This site on an acyl carrier protein family protein from Thermodesulfobacteriota posed a problem of mixed chemistry. Its largely helical surface set valine, leucine and phenylalanine among serines, an asparagine and several charged groups. Covering such hydrophobic side chains also strips water from their polar neighbours, which then need new partners.

Target sequence: MTSDELKNIILEIIRDIAPEADLSELDPDTRFRDQFEFSSVDFLNFSIKLQERLGIRIPETECPLLASLSGCLSYLGPKYRQKEV

Starting antibody Fv: VH: QVQLQQSGPRLVRPSQTLSLTCAISGDSVSNGLVLWSWIRQSPSRGLEWLGRTLLLSAIYNDYAVSVKSRITVNPDTSRNQFTLQLNSVTPEDTALYYCARAAHLGPSIHAWAFDYWGQGTLVTVSS VL: QSALTQPASVSGSPGQSITISCTGTSSDVSSKSYINWYQQHPDKAPKVLLYENSKRASGVSSRFSGSKSGNTASLTISGLQAEDQADYHCSSLVSSLGDVFGGGTKLTVL

Folding the sequences together gives this model.
């Protein structure tokens, strides 16, 4: 899976969970919640949907790494290529 | 079994800060799968959600618009508790205050509910 | 004004079925929302009965059932018993509004 494909999956999930979010000017290095409405529930649901969509498990202690797009890509890129069933 | 035990003063003067504590047993305030919340109840407003905190390595708080400028919720891992601070109170803040845990009761992302509640603290704001 | 509207009170006799409604009054709380139901006895904290419109929380009697059609959710209590006399609150988690509660319904068992 390419970095662009992973990015598209991440944005798809955000649009589903937080449809009011404006992603047109998303800063990849800024936390989602610092650039659009993204509640603590939205964040936890995002983590759940990512794990389901990618077929991976993310320990709760590592969930904070998913707070921005660049964080997601850095964390998930290696994990997805080494995906476990 | 999860239990939430509340403490704090029952009388607060107008313009002061209301402070309440919710001590947790049977779970951790740093549990990254649940949300630690404050809810109040009054005859005129019914149940009113005030805010919540999620503690992972960073604190993620959400607050109700009606109190957002005056509220702070803080987790405390050393005492396994979380606190409510509500600044600049008026008599309209007189209410029965609850802490509660929000958790998934099923596999869906829509399964959030308040499954454990504290015993309640009636706080009166009066001169 | 609450985004969820409930009747102030309902009453019924033992053995009857009663229904309590909960209607969304804004676009943020609508047919897409998922409704929870809480029971609150006098001087007690609320207790979750139903989540996700119709799913029973652990240990909740099958006498409690729920449904949702459009922007109106319903809690039905069949085989009404004296201990069902309580306040009933609907709620919804709404990302833009946080959590919202209905005004509550007092159920009297005659």
């Amino acid at each position: 899976m390419t970095s662009d494909e992973l990015k598209n999956i991440i944005l798809e999930i955000i649009r589903d969970i937080a449809p009011e979010a404006d992603l047109s000017e998303l800063d990849p290095d800024t936390r989602f919640r610092d650039q659009f409405e993204f509640s603590s529930v939205d964040f936890l649901n995002f983590s759940i949907k990512l794990q389901e969509r990618l077929g991976i498990r993310i320990p709760e202690t590592e969930c904070p790494l998913l707070a921005s797009l660049s964080g997601c890509l850095s964390y998930l890129g290696p994990k997805y290529r080494q995906k476990e069933v | 079994q999860v239990q939430l035990q509340q403490s704090g003063p029952r009388l607060v003067r107008p313009s002061q800060t209301l402070s309440l504590t919710c001590a947790i047993s049977g779970d951790s305030v740093s549990n990254g799968l649940v949300l630690w919340s404050w809810i109040r109840q009054s005859p005129s407003r019914g149940l009113e959600w005030l805010g919540r905190t999620l503690l992972l390595s960073a604190i993620y708080n959400d607050y109700a618009v009606s109190v957002k400028s005056r509220i702070t919720v803080n987790p405390d891992t050393s005492r396994n508790q979380f606190t409510l601070q509500l600044n600049s109170v008026t008599p309209e803040d007189t209410a029965l205050y609850y802490c509660a845990r929000a958790a998934h009761l099923g596999p869906s992302i829509h399964a959030w509910a308040f499954d454990y509640w504290g015993q309640g603290t009636l706080v009166t704001v009066s001169s | 004004q609450s985004a969820l509207t409930q009747p102030a009170s309902v009453s019924g006799s033992p053995g009857q079925s009663i229904t309590i409604s909960c209607t969304g009054t804004s676009s943020d709380v609508s047919s897409k929302s998922y409704i929870n139901w809480y029971q609150q006895h006098p001087d007690k904290a609320p207790k979750v009965l139903l989540y996700e419109n119709s799913k029973r929380a652990s240990g909740v009697s099958s006498r409690f059932s729920g449904s949702k059609s459009g922007n109106t959710a319903s809690l039905t209590i069949s085989g009404l018993q004296a201990e069902d006399q309580a306040d009933y609150h609907c709620s919804s988690l709404v990302s833009s509004l946080g959590d919202v509660f209905g005004g509550g319904t007092k159920l009297t068992v005659l």

Nothing was measured in a lab: the structures were predicted, and each effect was judged from the computed interface. Numbering is sequential along each chain. Binder residues are marked VH or VL, and unmarked residues belong to the target.

## VH H104R

H104R, in VH CDR-H3, ranked far better than the start and became the running best. The histidine had only grazed Asn45 and Ile48, whereas the arginine hydrogen-bonded to Asn45, probably helped by its longer reach. Elsewhere, VH Ile109 gained contact with Ile17, and VH Asn61 lost its backbone hydrogen bond to Arg33.

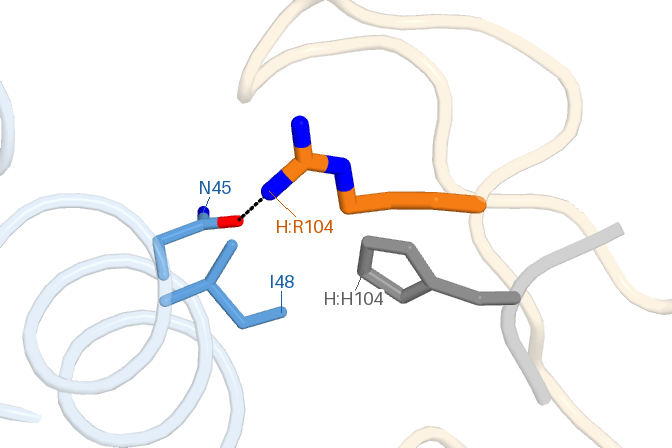
VH H104R beside Asn45 and Ile48, with the old side chain gray, the new one orange and target residues blue. These views use one predicted model apiece and draw its polar contacts as dashes; only those that persist from model to model count as bonds in the text.

## VH Y60I

Y60I, in VH CDR-H2, left computed binding essentially unchanged and was not kept. The tyrosine had rested against Phe43 and Pro64; the isoleucine lay against Arg33 and Ser40. VH Leu56 took over the vacated patch and VH Leu33 reached Glu60, while VH Ile109 lost Ile17 and its backbone bond to Asn45. Gains and losses apparently cancelled.

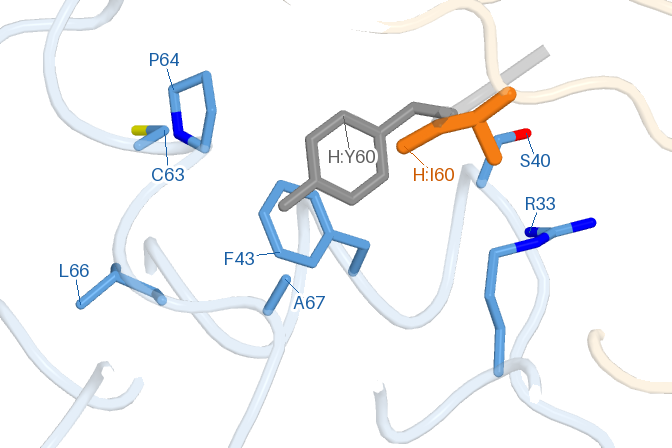
VH Y60I with Arg33, Ser40, Phe43 and Pro64.

## VH G32S and W112Y

Pairing G32S in VH CDR-H1 with W112Y in CDR-H3 lowered computed binding, and the mutant was dropped. The serine touched Glu60 but lacked the glycine's backbone hydrogen bond to it. The tryptophan had covered Val41, Leu44 and Asn45 and hydrogen-bonded to the last, while the smaller tyrosine reached only Val41. Losing the indole was a plausible cause, though neither substitution was tested alone.

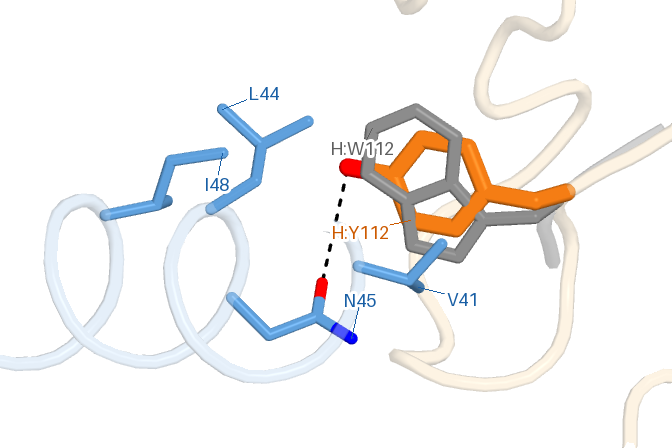
VH W112Y with Val41, Leu44, Asn45 and Ile48.

## VH Y60N

The VH Y60N mutant was predicted to bind worse, so the tyrosine stayed. Asparagine made a backbone hydrogen bond to Arg33 but gave up Phe43 and Pro64. Since isoleucine had been tolerated, this position seemed to need hydrophobic bulk more than an aromatic ring as such.

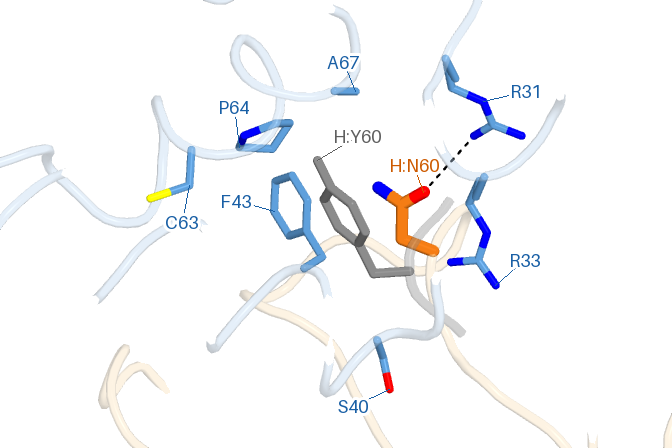
VH Y60N with Arg33, Ser40, Phe43 and Pro64.

## VH A102L

Computed binding went up with A102L in VH CDR-H3, which joined H104R in the running best. The alanine had made no lasting contact, and the leucine merely brushed Val41, although VH Leu54 now met Phe43. The larger side chain may have steadied the neighbouring loops; its own contact explained little.

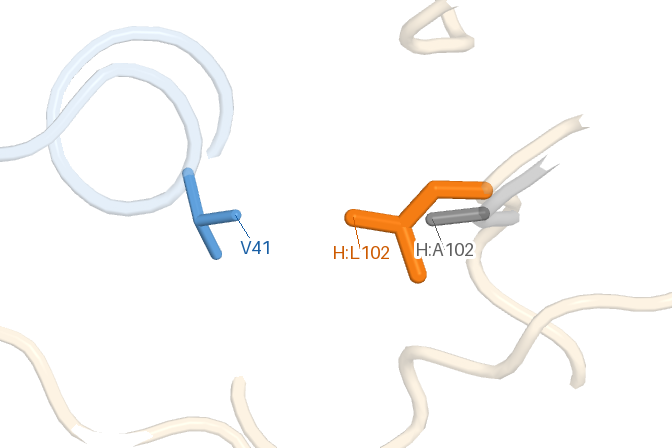
VH A102L beside Val41.

## VH G32S and S57G

G32S in VH CDR-H1, combined with S57G in CDR-H2, ranked better, and both were carried forward. VH Gly32 had been only loosely near Leu44 and Glu60, and VH Ser57 near Pro64. Now VH Ser32 lay against Glu60 and hydrogen-bonded to it, while VH Gly57 bonded to the same residue, main chain to main chain.

Around them, VH Arg52 gained Val41, VH Leu54 traded Phe43 for Ser40, and VH Leu56 picked up Phe43; VH Leu35 lost Leu44 and VH Ile59 lost Arg31. A new hydroxyl and a more pliable backbone may together have gripped Glu60, but the credit could not be divided.

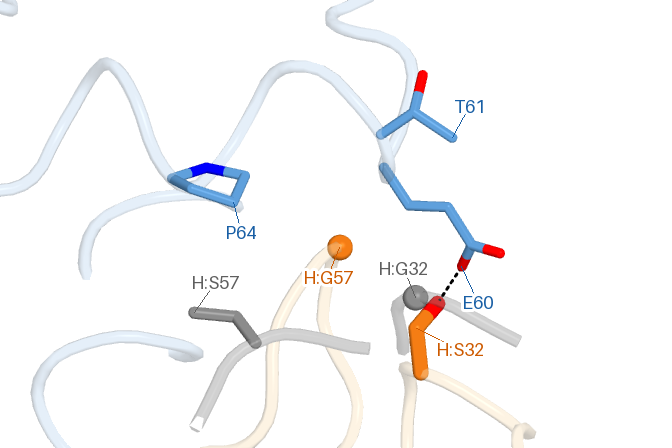
VH G32S and S57G with Glu60, Thr61 and Pro64.

## VL S33N

S33N, in VL CDR-L1, made no real difference to the ranking and was left out. Neither serine nor asparagine engaged the target consistently, and a new contact between VH Arg104 and Ile48 brought no evident benefit.

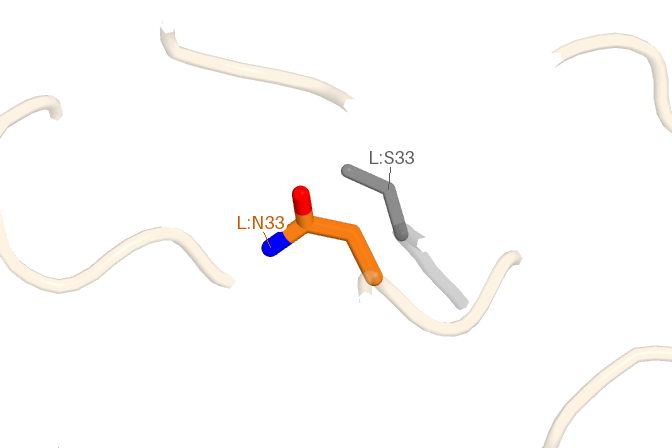
VL S33N, with no target residue near enough to draw.

## VH L56K

With L56K in VH CDR-H2, computed binding went down, so the leucine was retained. It had nestled among Phe43, Leu44, Glu60 and Cys63. Lysine kept Leu44 and Cys63 and formed a salt bridge with Glu60, but lost Phe43, and the backbone bond from VH Gly57 to Glu60 disappeared. The ion pair probably could not repay those losses and the cost of partly burying a charge.

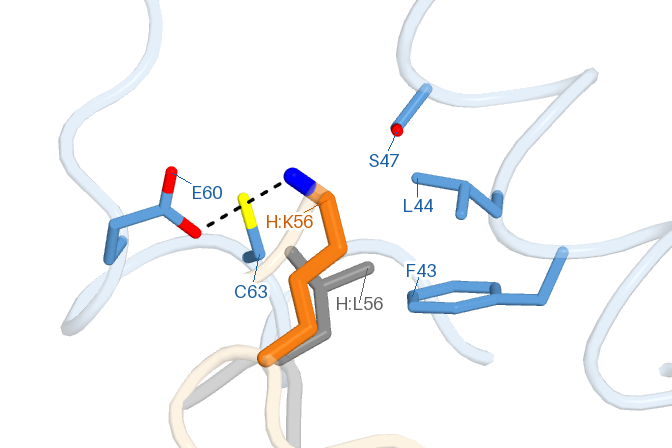
VH L56K among Phe43, Leu44, Glu60 and Cys63.

## VH V34I

V34I, in VH CDR-H1, ranked level with the running best and was not adopted. Valine had made only glancing contact with Leu44 and isoleucine made none that persisted, so the extra carbon apparently had nothing to bury against on the target.

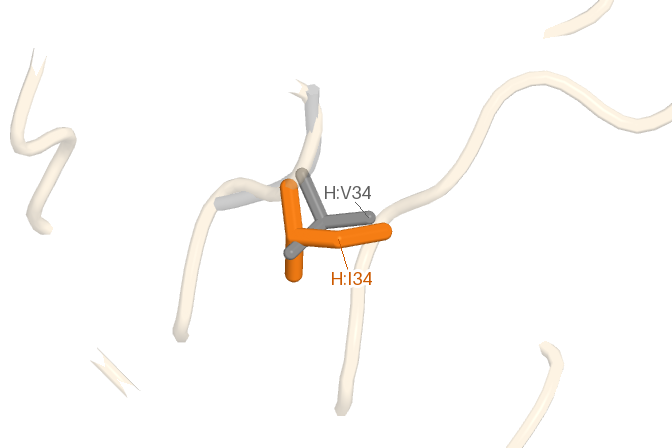
VH V34I, with no target residue close enough to show.

## VH L35F and A58F

The mutant carrying L35F in VH CDR-H1 and A58F in CDR-H2 was predicted to bind worse and was set aside. VH Phe35 added Leu44 to the leucine's Ser40 and Val41, and VH Phe58 added Phe43 to the alanine's Pro64. VH Tyr60 and VH Arg104 also gained contacts. However, VH Leu54 lost Ser40, VH Leu56 lost Leu44, and VH Gly57 lost its bond to Glu60. One or both rings may have pushed CDR-H2 out of its seat.

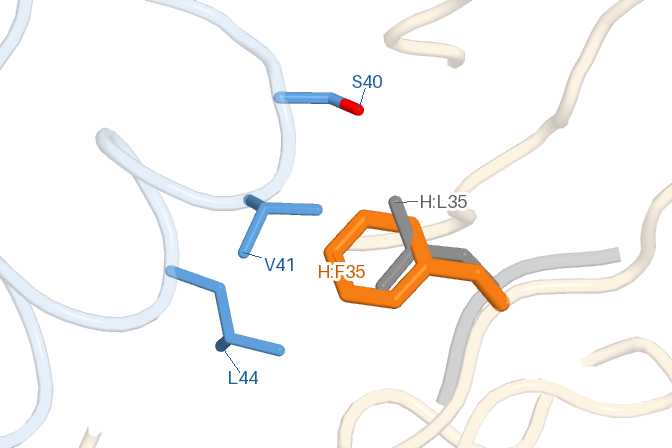
VH L35F with Ser40, Val41 and Leu44.

## VH S30R and VL S96N

Computed binding held steady with VH S30R in CDR-H1 plus VL S96N in CDR-L3, and neither was kept. VH Ser30 had skimmed Glu60, and the arginine found no stable partner. VL Asn96 still touched Glu37 but lacked the serine's hydrogen bond to it, suggesting that this bond mattered little, unless the two substitutions offset each other.

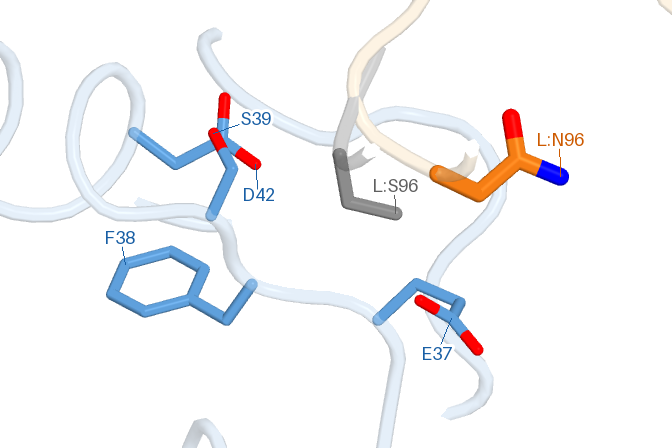
VL S96N with Glu37, Phe38, Ser39 and Asp42.

## VH R52Y and I109M

R52Y in VH CDR-H2 together with I109M in CDR-H3 ranked on a par with the running best, which stood. Tyrosine preserved the arginine's contact with Val41 but not its hydrogen bond to Ser40. Methionine retained the isoleucine's contacts with Asp16, Ile17 and Asn45, including the backbone bond to Asn45, and lost Lys49. Both positions seemed tolerant, at least in this combination.

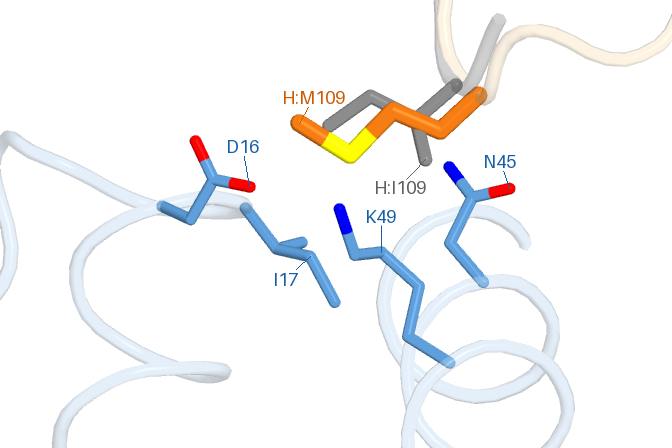
VH I109M with Asp16, Ile17, Asn45 and Lys49.

## VH G57D

G57D, in VH CDR-H2, ranked far worse and was rejected. The glycine's main-chain bond to Glu60 vanished, and the aspartate made no lasting contact. VH Arg52 lost Val41 and VH Leu56 lost Leu44, while VH Ile59 and VH Tyr60 met Arg31 and Arg33, respectively. Repulsion from Glu60, reduced backbone freedom, or both may have shifted the loop.

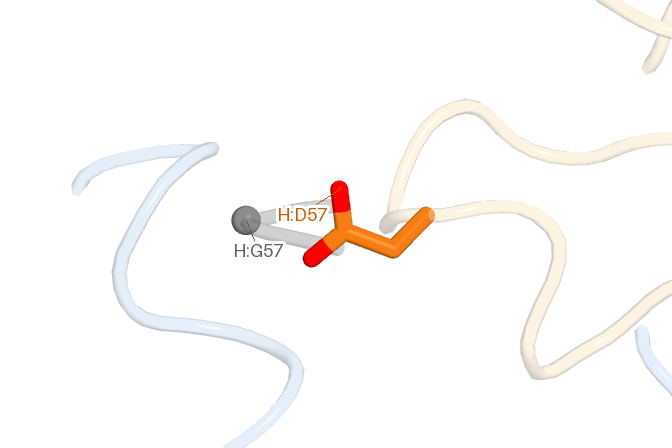
VH G57D, with the old binder overlaid on the new pose and no target residue near enough to draw.

## VH V34L

Predicted binding was much the same with VH V34L, so the valine remained. Like isoleucine before it, leucine lost the faint contact with Leu44 and gained nothing, as expected of a position contributing little to the interface.

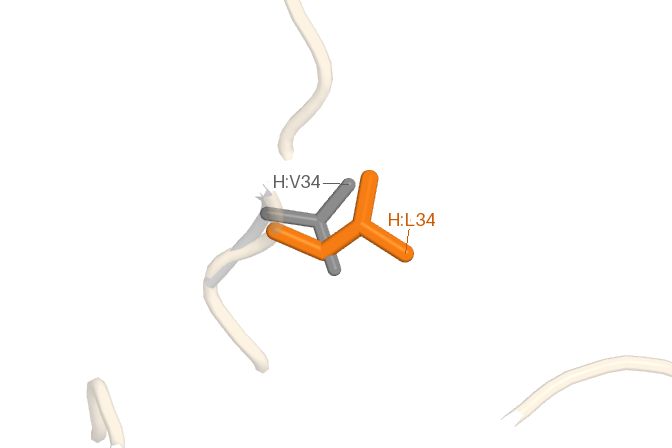
VH V34L, with no target residue within drawing range.

## VH L33F

L33F, in VH CDR-H1, had no appreciable effect on computed binding and was not taken forward. Leucine and phenylalanine both just grazed Leu44, so the ring presumably buried little additional surface.

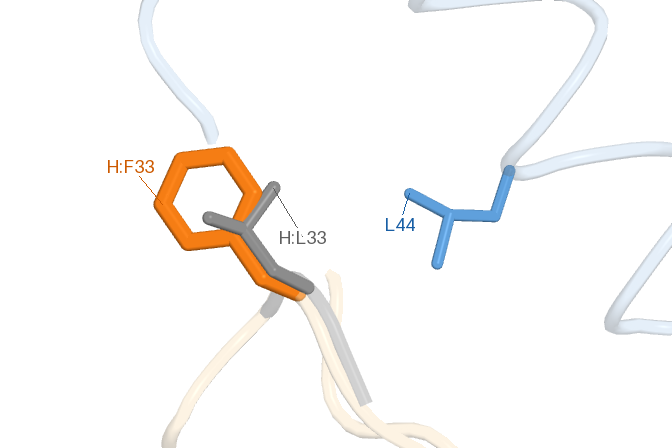
VH L33F beside Leu44.

## VH I109V

I109V, in VH CDR-H3, ranked alongside the running best without replacing it. The shorter valine let go of Asp16 and Ile17 but kept Asn45 and Lys49. Isoleucine, methionine and valine all made the backbone hydrogen bond to Asn45, which may have mattered more than side-chain length.

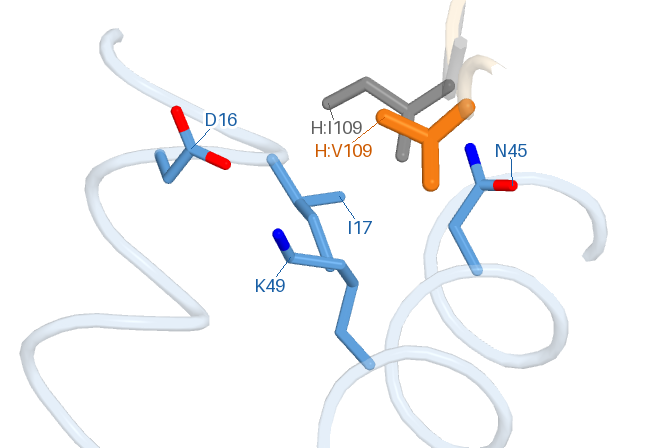
VH I109V with Asp16, Ile17, Asn45 and Lys49.

## What the target wanted

The overall best design carried VH G32S, S57G, A102L and H104R. It ranked far better than the start, and its interface was predicted with confidence.

Final Fv: VH: QVQLQQSGPRLVRPSQTLSLTCAISGDSVSNSLVLWSWIRQSPSRGLEWLGRTLLLGAIYNDYAVSVKSRITVNPDTSRNQFTLQLNSVTPEDTALYYCARLARLGPSIHAWAFDYWGQGTLVTVSS VL: QSALTQPASVSGSPGQSITISCTGTSSDVSSKSYINWYQQHPDKAPKVLLYENSKRASGVSSRFSGSKSGNTASLTISGLQAEDQADYHCSSLVSSLGDVFGGGTKLTVL

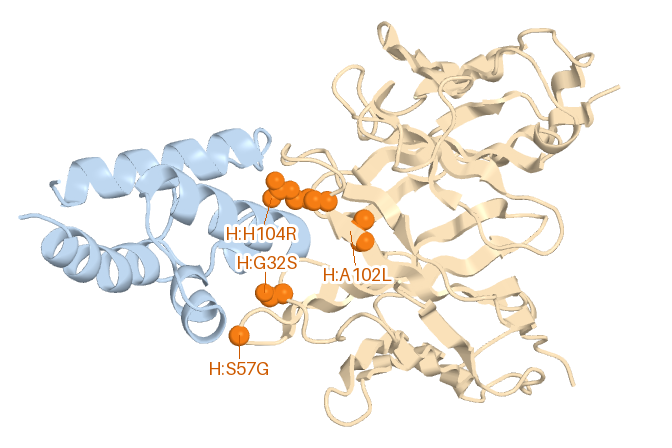
The final complex, with the target pale blue, the binder pale orange and side chains that differ from the start as orange spheres.

The predictions favored a hydrophobic centre supplied by VH. There, VH Leu35, Leu54, Leu56, Tyr60 and Trp112 together covered the target's Val41, Phe43 and Leu44. Leucine was preferred to lysine at VH 56, a bulky hydrophobic residue suited VH 60, and tryptophan was probably the safer choice at VH 112.

Around that centre, they favored well-placed polar partners: VH Ser32 and Gly57 as a pair for Glu60, and the VH 109 backbone for Asn45. Framework VH Asp62 formed a salt bridge with Arg33 and hydrogen bonds with Ser40, though it was never varied. Arginine at VH 104 and leucine at VH 102 each raised computed binding, yet neither was among the main final contacts, so their effects may have been partly indirect.

The substitutions tried at VH 30, 33, 34, 52 and 109 and at VL 33 and 96 offered little. The predictions argued against aspartate at VH 57 above all, and also against lysine at VH 56, asparagine at VH 60, and paired phenylalanines at VH 35 and 58. Once the backbone bond between VH Gly57 and Glu60 had formed, every mutant that lost it ranked worse, even with a new salt bridge or extra aromatic contact in exchange.